Interviewer: How does a nanobody cover a site where greasy side chains lie among charged ones, across a strand and neighbouring helices? The target is a plasmid stabilization protein from unclassified Elusimicrobiota.

Target sequence: MPSRGLFFSPRSRRDLKALSRRDQEAILSDIESLASGAGLPAPPKVRKLKNVPNLHRLRTGDYRTIFRLTPGGIFILRVVPRKEFERALSRLWT

Starting nanobody, numbered sequentially along its chain: QVQLVESGGGLVQVGGSLRLSCVVSGSIRNFLKEGWYRQAPGKRREMVADIFVVGFTRYAGSVKGRFTISRDNAKKTSYLQMNNVKPEDTGVYYCRLFNGSSYWGQGTQVTVSS

Designer: It has to bury hydrophobic surface without stranding polar groups. All structures and binding outcomes here are computed, not measured. Each candidate is compared with the baseline, the best design so far, and its replacements carry forward only if it comes out ahead.

Interviewer: Take L32F+F56L+S101L. In CDR1, L32 touches target L6, F8 and E32. In CDR2, F56 lies along target R21, Q24, E25 and L28. In CDR3, S101 grazes target S3.

Designer: This is predicted to bind better and becomes the baseline. F32 additionally reaches target L28, L56 keeps the same partners, and L101 rests against S3. Binder N30 and N99 gain hydrogen bonds to the target's L6 backbone, though R58 loses a salt bridge. The ring plausibly fills the space between strand and helix better, but its contribution isn't isolated.

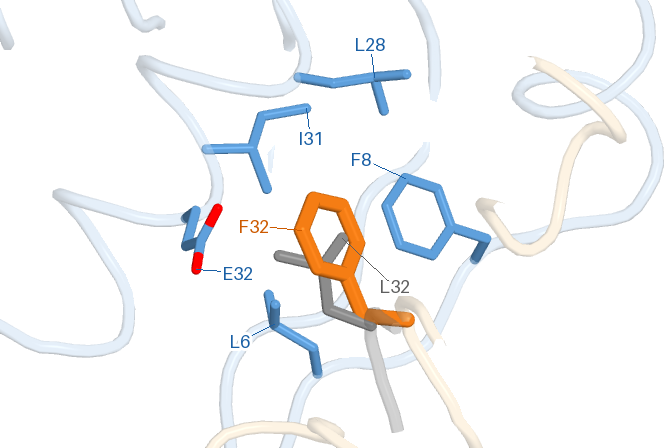
L32F beside target L6, F8, L28 and E32, with the old side chain gray, the new one orange and target residues blue. These views use one predicted model apiece and draw its polar contacts as dashes; a bond that most other predictions lack is treated as absent in the text.

Interviewer: What about F52Y+V54T? F52 touches target L28, and V54 touches target L16 and K17.

Designer: The pair comes out ahead in the prediction and is kept. Those contacts persist, and T54 hydrogen-bonds to target Q24. Threonine is about valine's size, so it probably adds a polar partner without crowding.

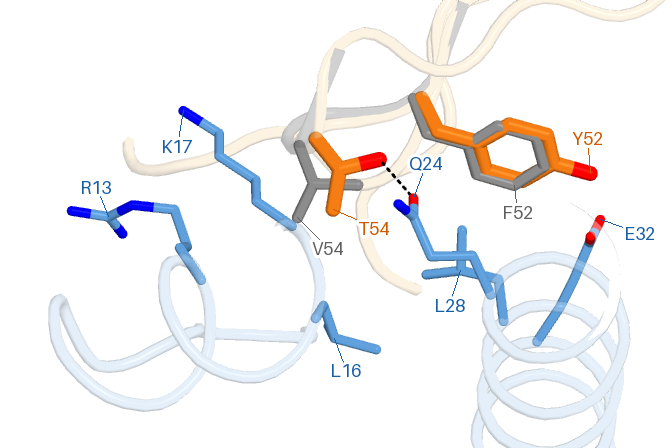
V54T and F52Y near target L16, K17, Q24 and L28.

Interviewer: And R29P+E34M+V53I+S102D? Only V53 has a steady contact, with target F8.

Designer: Predicted binding is better, so all four join the baseline. P29 meets target F7, I53 spans F8 and R13, and binder Y52 now hydrogen-bonds to target E32. Added hydrophobic contact may explain it. M34 and D102 have no steady partners.

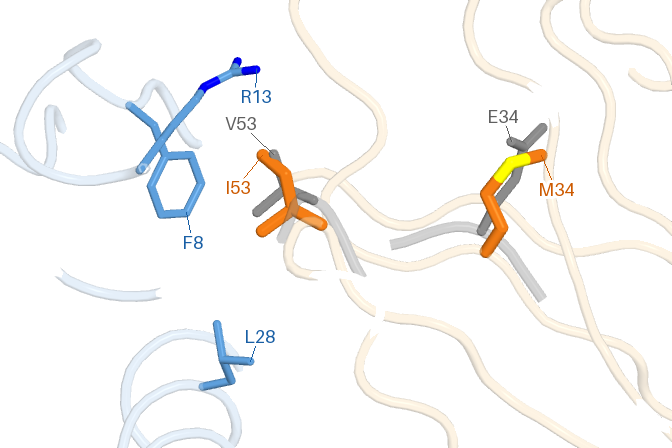
V53I and E34M with target F8, R13 and L28.

Interviewer: T57Y+G100Y? T57's backbone bonds to target R21, while G100 skims target S3 through L6, and A35.

Designer: It comes out behind in the prediction. Y57 keeps the bond, and Y100 reaches target R4, G5, A35 and I74. However, binder N99 trades its backbone pairing with target L6 for a different hydrogen bond, and L101 leaves target S3. The bulk may displace CDR3.

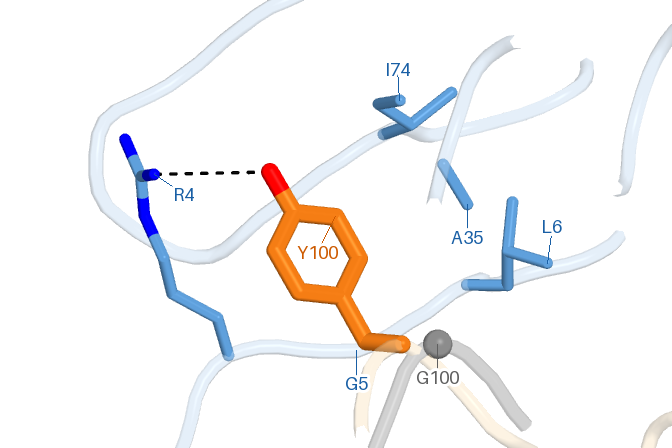
G100Y among target R4, G5, A35 and I74.

Interviewer: Consider P29G+N99L+G100I. P29 touches target F7, N99 pairs with target L6, and G100 makes only glancing contact.

Designer: That is predicted to bind far worse. G29 and L99 lose their partners, I100 gains little, and binder N30 loses its bond. Both loops seem to loosen from the strand.

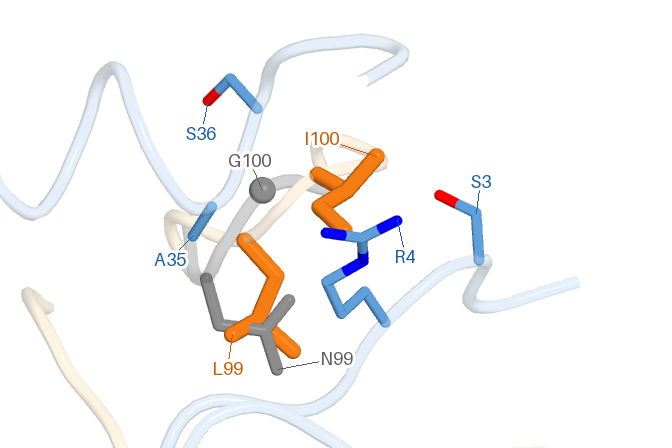
G100I and N99L near target S3, R4 and A35, with the old binder laid onto the new pose.

Interviewer: F32L+T54V+D102S? F32 now touches target L6, F8, L28, I31 and E32, T54 bonds to target Q24, and D102 has no steady partner.

Designer: The prediction puts it far behind. L32 misses target L28 and I31, and valine has no hydroxyl for Q24. Either loss could matter.

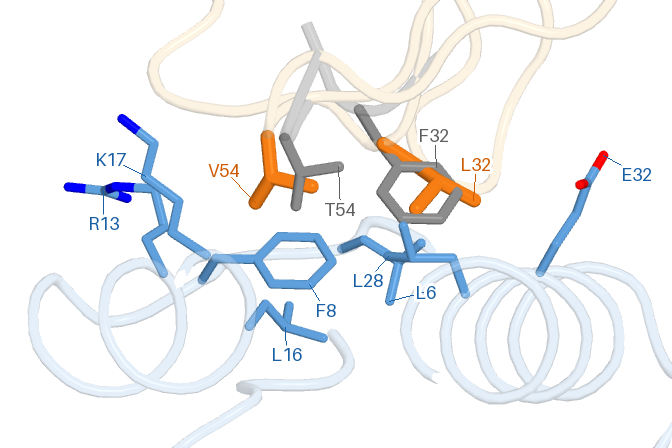
F32L and T54V with target L6, F8, L16 and L28.

Interviewer: How about F32W+Y52H+R58Y? F32 bridges strand and helix, Y52 bonds to target E32, and R58 touches target E25.

Designer: Modelled binding is far worse. W32 misses target I31, H52 lacks the E32 bond, and Y58 only brushes the helix. Binder N30 also loses its bond, so the larger ring may shift CDR1.

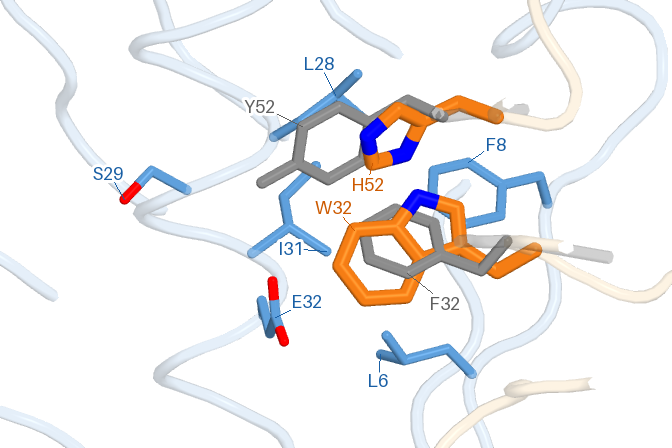
F32W and Y52H beside target F8, L28, I31 and E32.

Interviewer: K33R+Y52K+T57S+G100D? K33 forms a salt bridge with target E32, Y52 and T57 bond to target E32 and R21, and G100 skims the surface.

Designer: It falls far behind in the prediction. No reliable arrangement of the complex emerges, so contacts can't explain why.

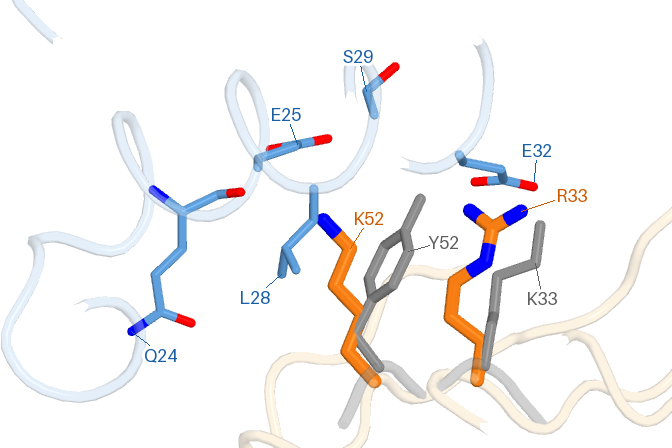
Y52K and K33R near target E25, L28 and E32, with the variant laid onto the earlier design's pose.

Interviewer: P29T+Y52E? P29 rests on target F7, and Y52 engages target L28 and E32.

Designer: This pair is predicted to bind far worse. T29 loses F7, and E52 still touches L28 but no longer bonds to target E32. The two carboxylates may repel.

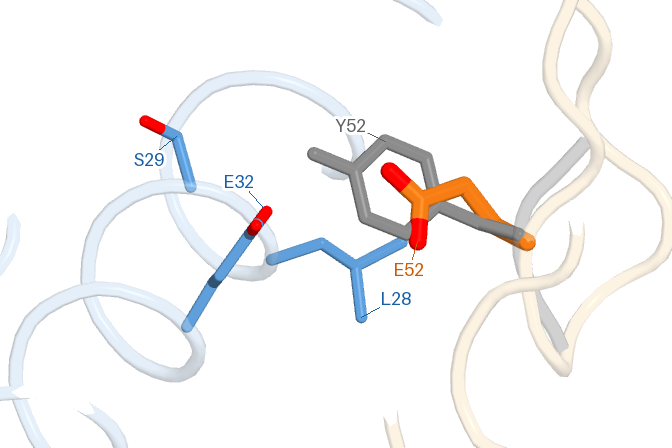
Y52E beside target L28, S29 and E32.

Interviewer: What happens with N30Y+I53T? N30 bonds to the target's L6 backbone, and I53 touches target F8 and R13.

Designer: It comes out far behind in the prediction. Y30 leans on target F7 without that bond, and T53 retains only F8. The new packing apparently can't cover the losses.

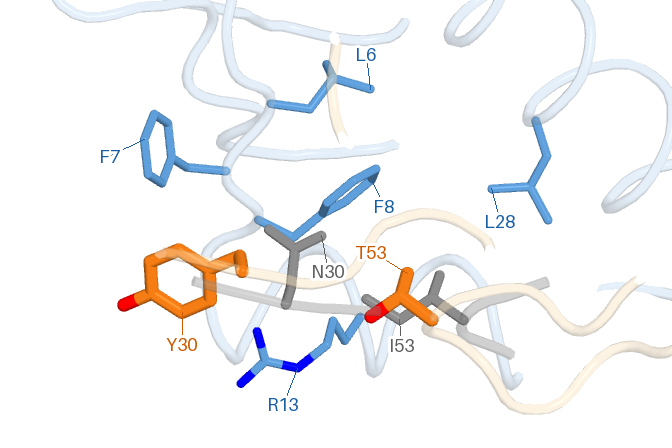
N30Y and I53T with target L6, F7, F8 and R13.

Interviewer: F32L+T54W+L56E+F98Y? F32 spans strand and helix, T54 and L56 flank target Q24, and F98 touches target E32 and A35.

Designer: Predicted binding is far worse, and the binder's placement is uncertain. Tryptophan might overfill threonine's space, but that is conjecture.

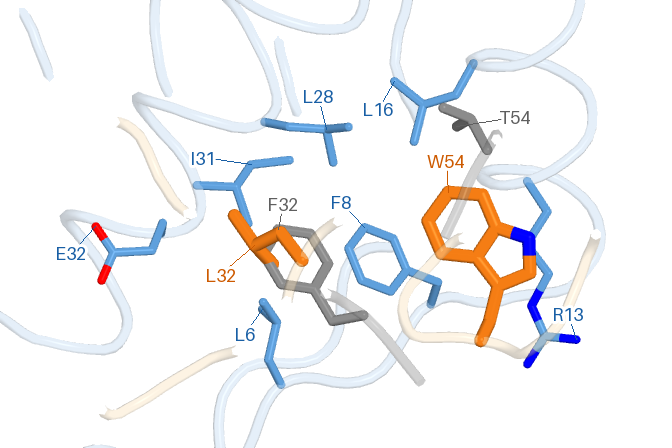
F32L and T54W near target F8, R13, L16 and L28.

Interviewer: And F32L+T54I, where F32 reaches target L28 and I31, and T54 meets target L16 and Q24?

Designer: The prediction places it far behind. L32 loses L28 and I31. I54 touches more of the target, including R13, K17 and L28, but can't hydrogen-bond to Q24. Broader contact seems no substitute for matched chemistry.

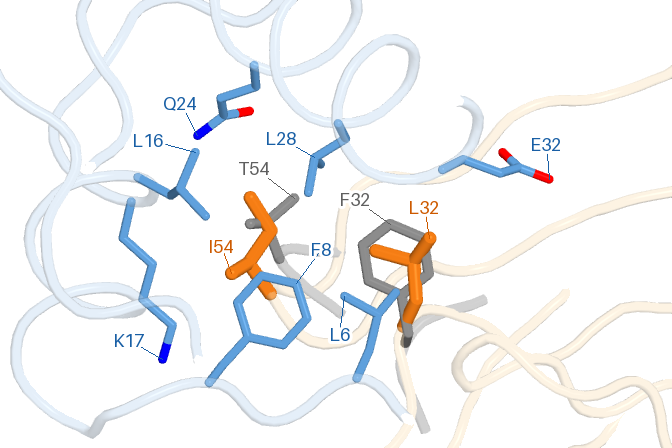
F32L and T54I among target F8, L16, Q24 and L28.

Interviewer: F32L+L101R? F32 sits between target F8 and I31, and L101 touches target S3.

Designer: It is predicted to bind worse. L32 keeps target L28 but misses I31, and R101 only grazes S3 and R4. Binder R96 gains a salt bridge to target E32, while binder N30 and Y52 lose hydrogen bonds, probably a poor trade.

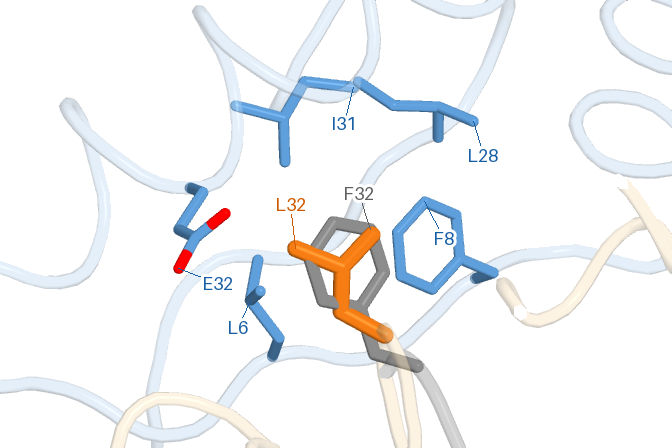
F32L beside target L6, F8, L28, I31 and E32.

Interviewer: Consider K33Y+N99M. K33 pairs with target E32's charge, and N99 with target L6's backbone.

Designer: This lands far behind in the prediction. M99 preserves the backbone bond, but Y33 hardly reaches E32, and binder N30 loses its bond. Losing lysine's charge is a likely contributor, even though binder R96 picks up a bridge to E32.

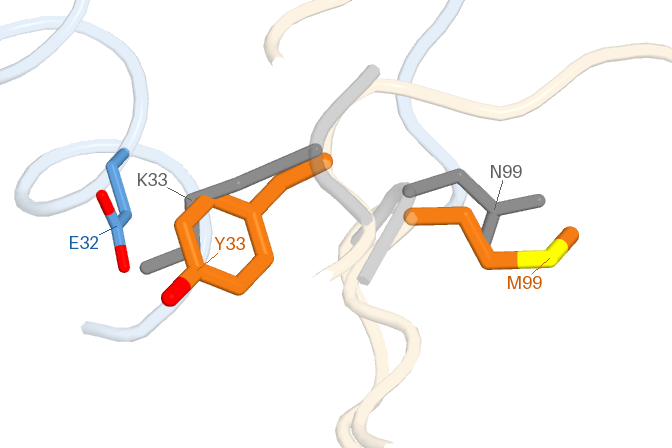
N99M and K33Y with target E32.

Interviewer: N30G+F32W+T54E+G100L? N30 and T54 bond to target L6 and Q24, F32 covers the hydrophobic patch, and G100 skims its edge.

Designer: Binding is expected to be far worse. Without a dependable structure, I can only suspect lost hydrogen bonding and crowding.

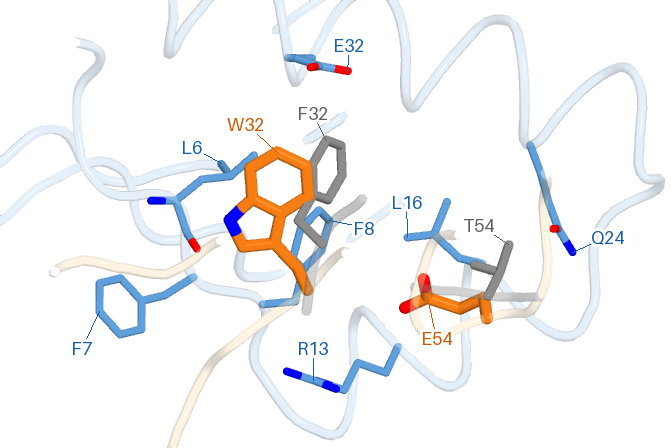
F32W and T54E near target L6, F8, L16 and Q24.

Interviewer: What about F32N+F98Q? Both rings touch target E32, with F32 also on the hydrophobic patch and F98 on target A35.

Designer: The candidate is predicted to bind far worse. N32 hydrogen-bonds to target E32 but gives up L28 and I31, and Q98 makes little contact. Small amides probably leave too much surface uncovered.

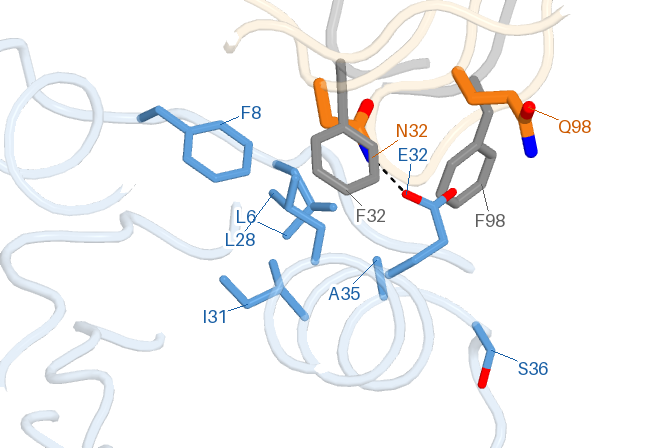
F32N and F98Q with target L28, I31, E32 and A35.

Interviewer: F32R+T54V+N99I? F32 covers target L6, F8 and L28, while T54 and N99 bond to target Q24 and L6.

Designer: It trails far behind in the prediction, with no trustworthy placement. Burying a charge among hydrophobic residues could be costly, but no contacts confirm that.

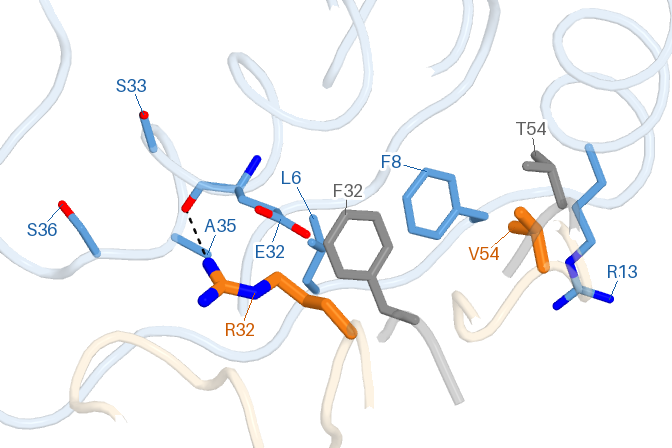
F32R and T54V near target L6, F8, R13 and E32.

Interviewer: Which design is best overall?

Designer: The third candidate, carrying R29P+L32F+E34M+F52Y+V53I+V54T+F56L+S101L+S102D. It is predicted to bind far better than the start, with a confidently modelled interface.

Final sequence: QVQLVESGGGLVQVGGSLRLSCVVSGSIPNFFKMGWYRQAPGKRREMVADIYITGLTRYAGSVKGRFTISRDNAKKTSYLQMNNVKPEDTGVYYCRLFNGLDYWGQGTQVTVSS

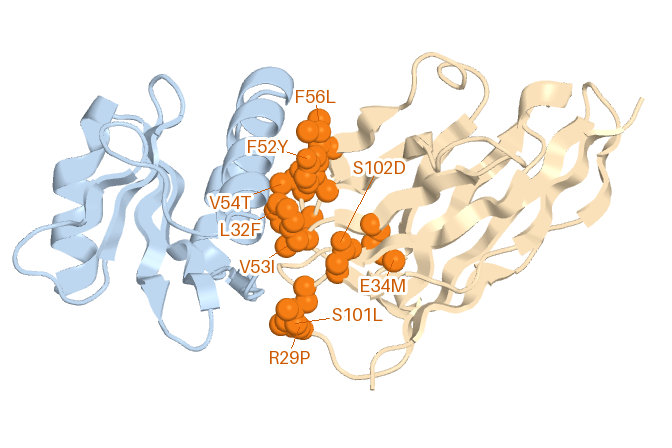
The final complex, with the target pale blue, the binder pale orange and side chains that differ from the start as orange spheres.

Interviewer: So what does this target want from a binder?

Designer: Replacements came in groups, so individual preferences are inferred. The predictions favor phenylalanine at binder position 32, bridging target L6 and F8 to L28 and I31, with hydrophobic P29 and I53 against target F7 and F8. Along the helix, they favor keeping binder L56 and F98.

Around that core, they favor specific polar partners: binder K33's charge and Y52's hydroxyl for target E32, small T54 for target Q24, and N30 plus N99's backbone for the target's L6 backbone. They disfavor smaller, larger or charged residues at binder position 32, an acid at 52, losing the hydroxyl at 54, and bulk at 100, especially where extra packing costs an existing hydrogen bond.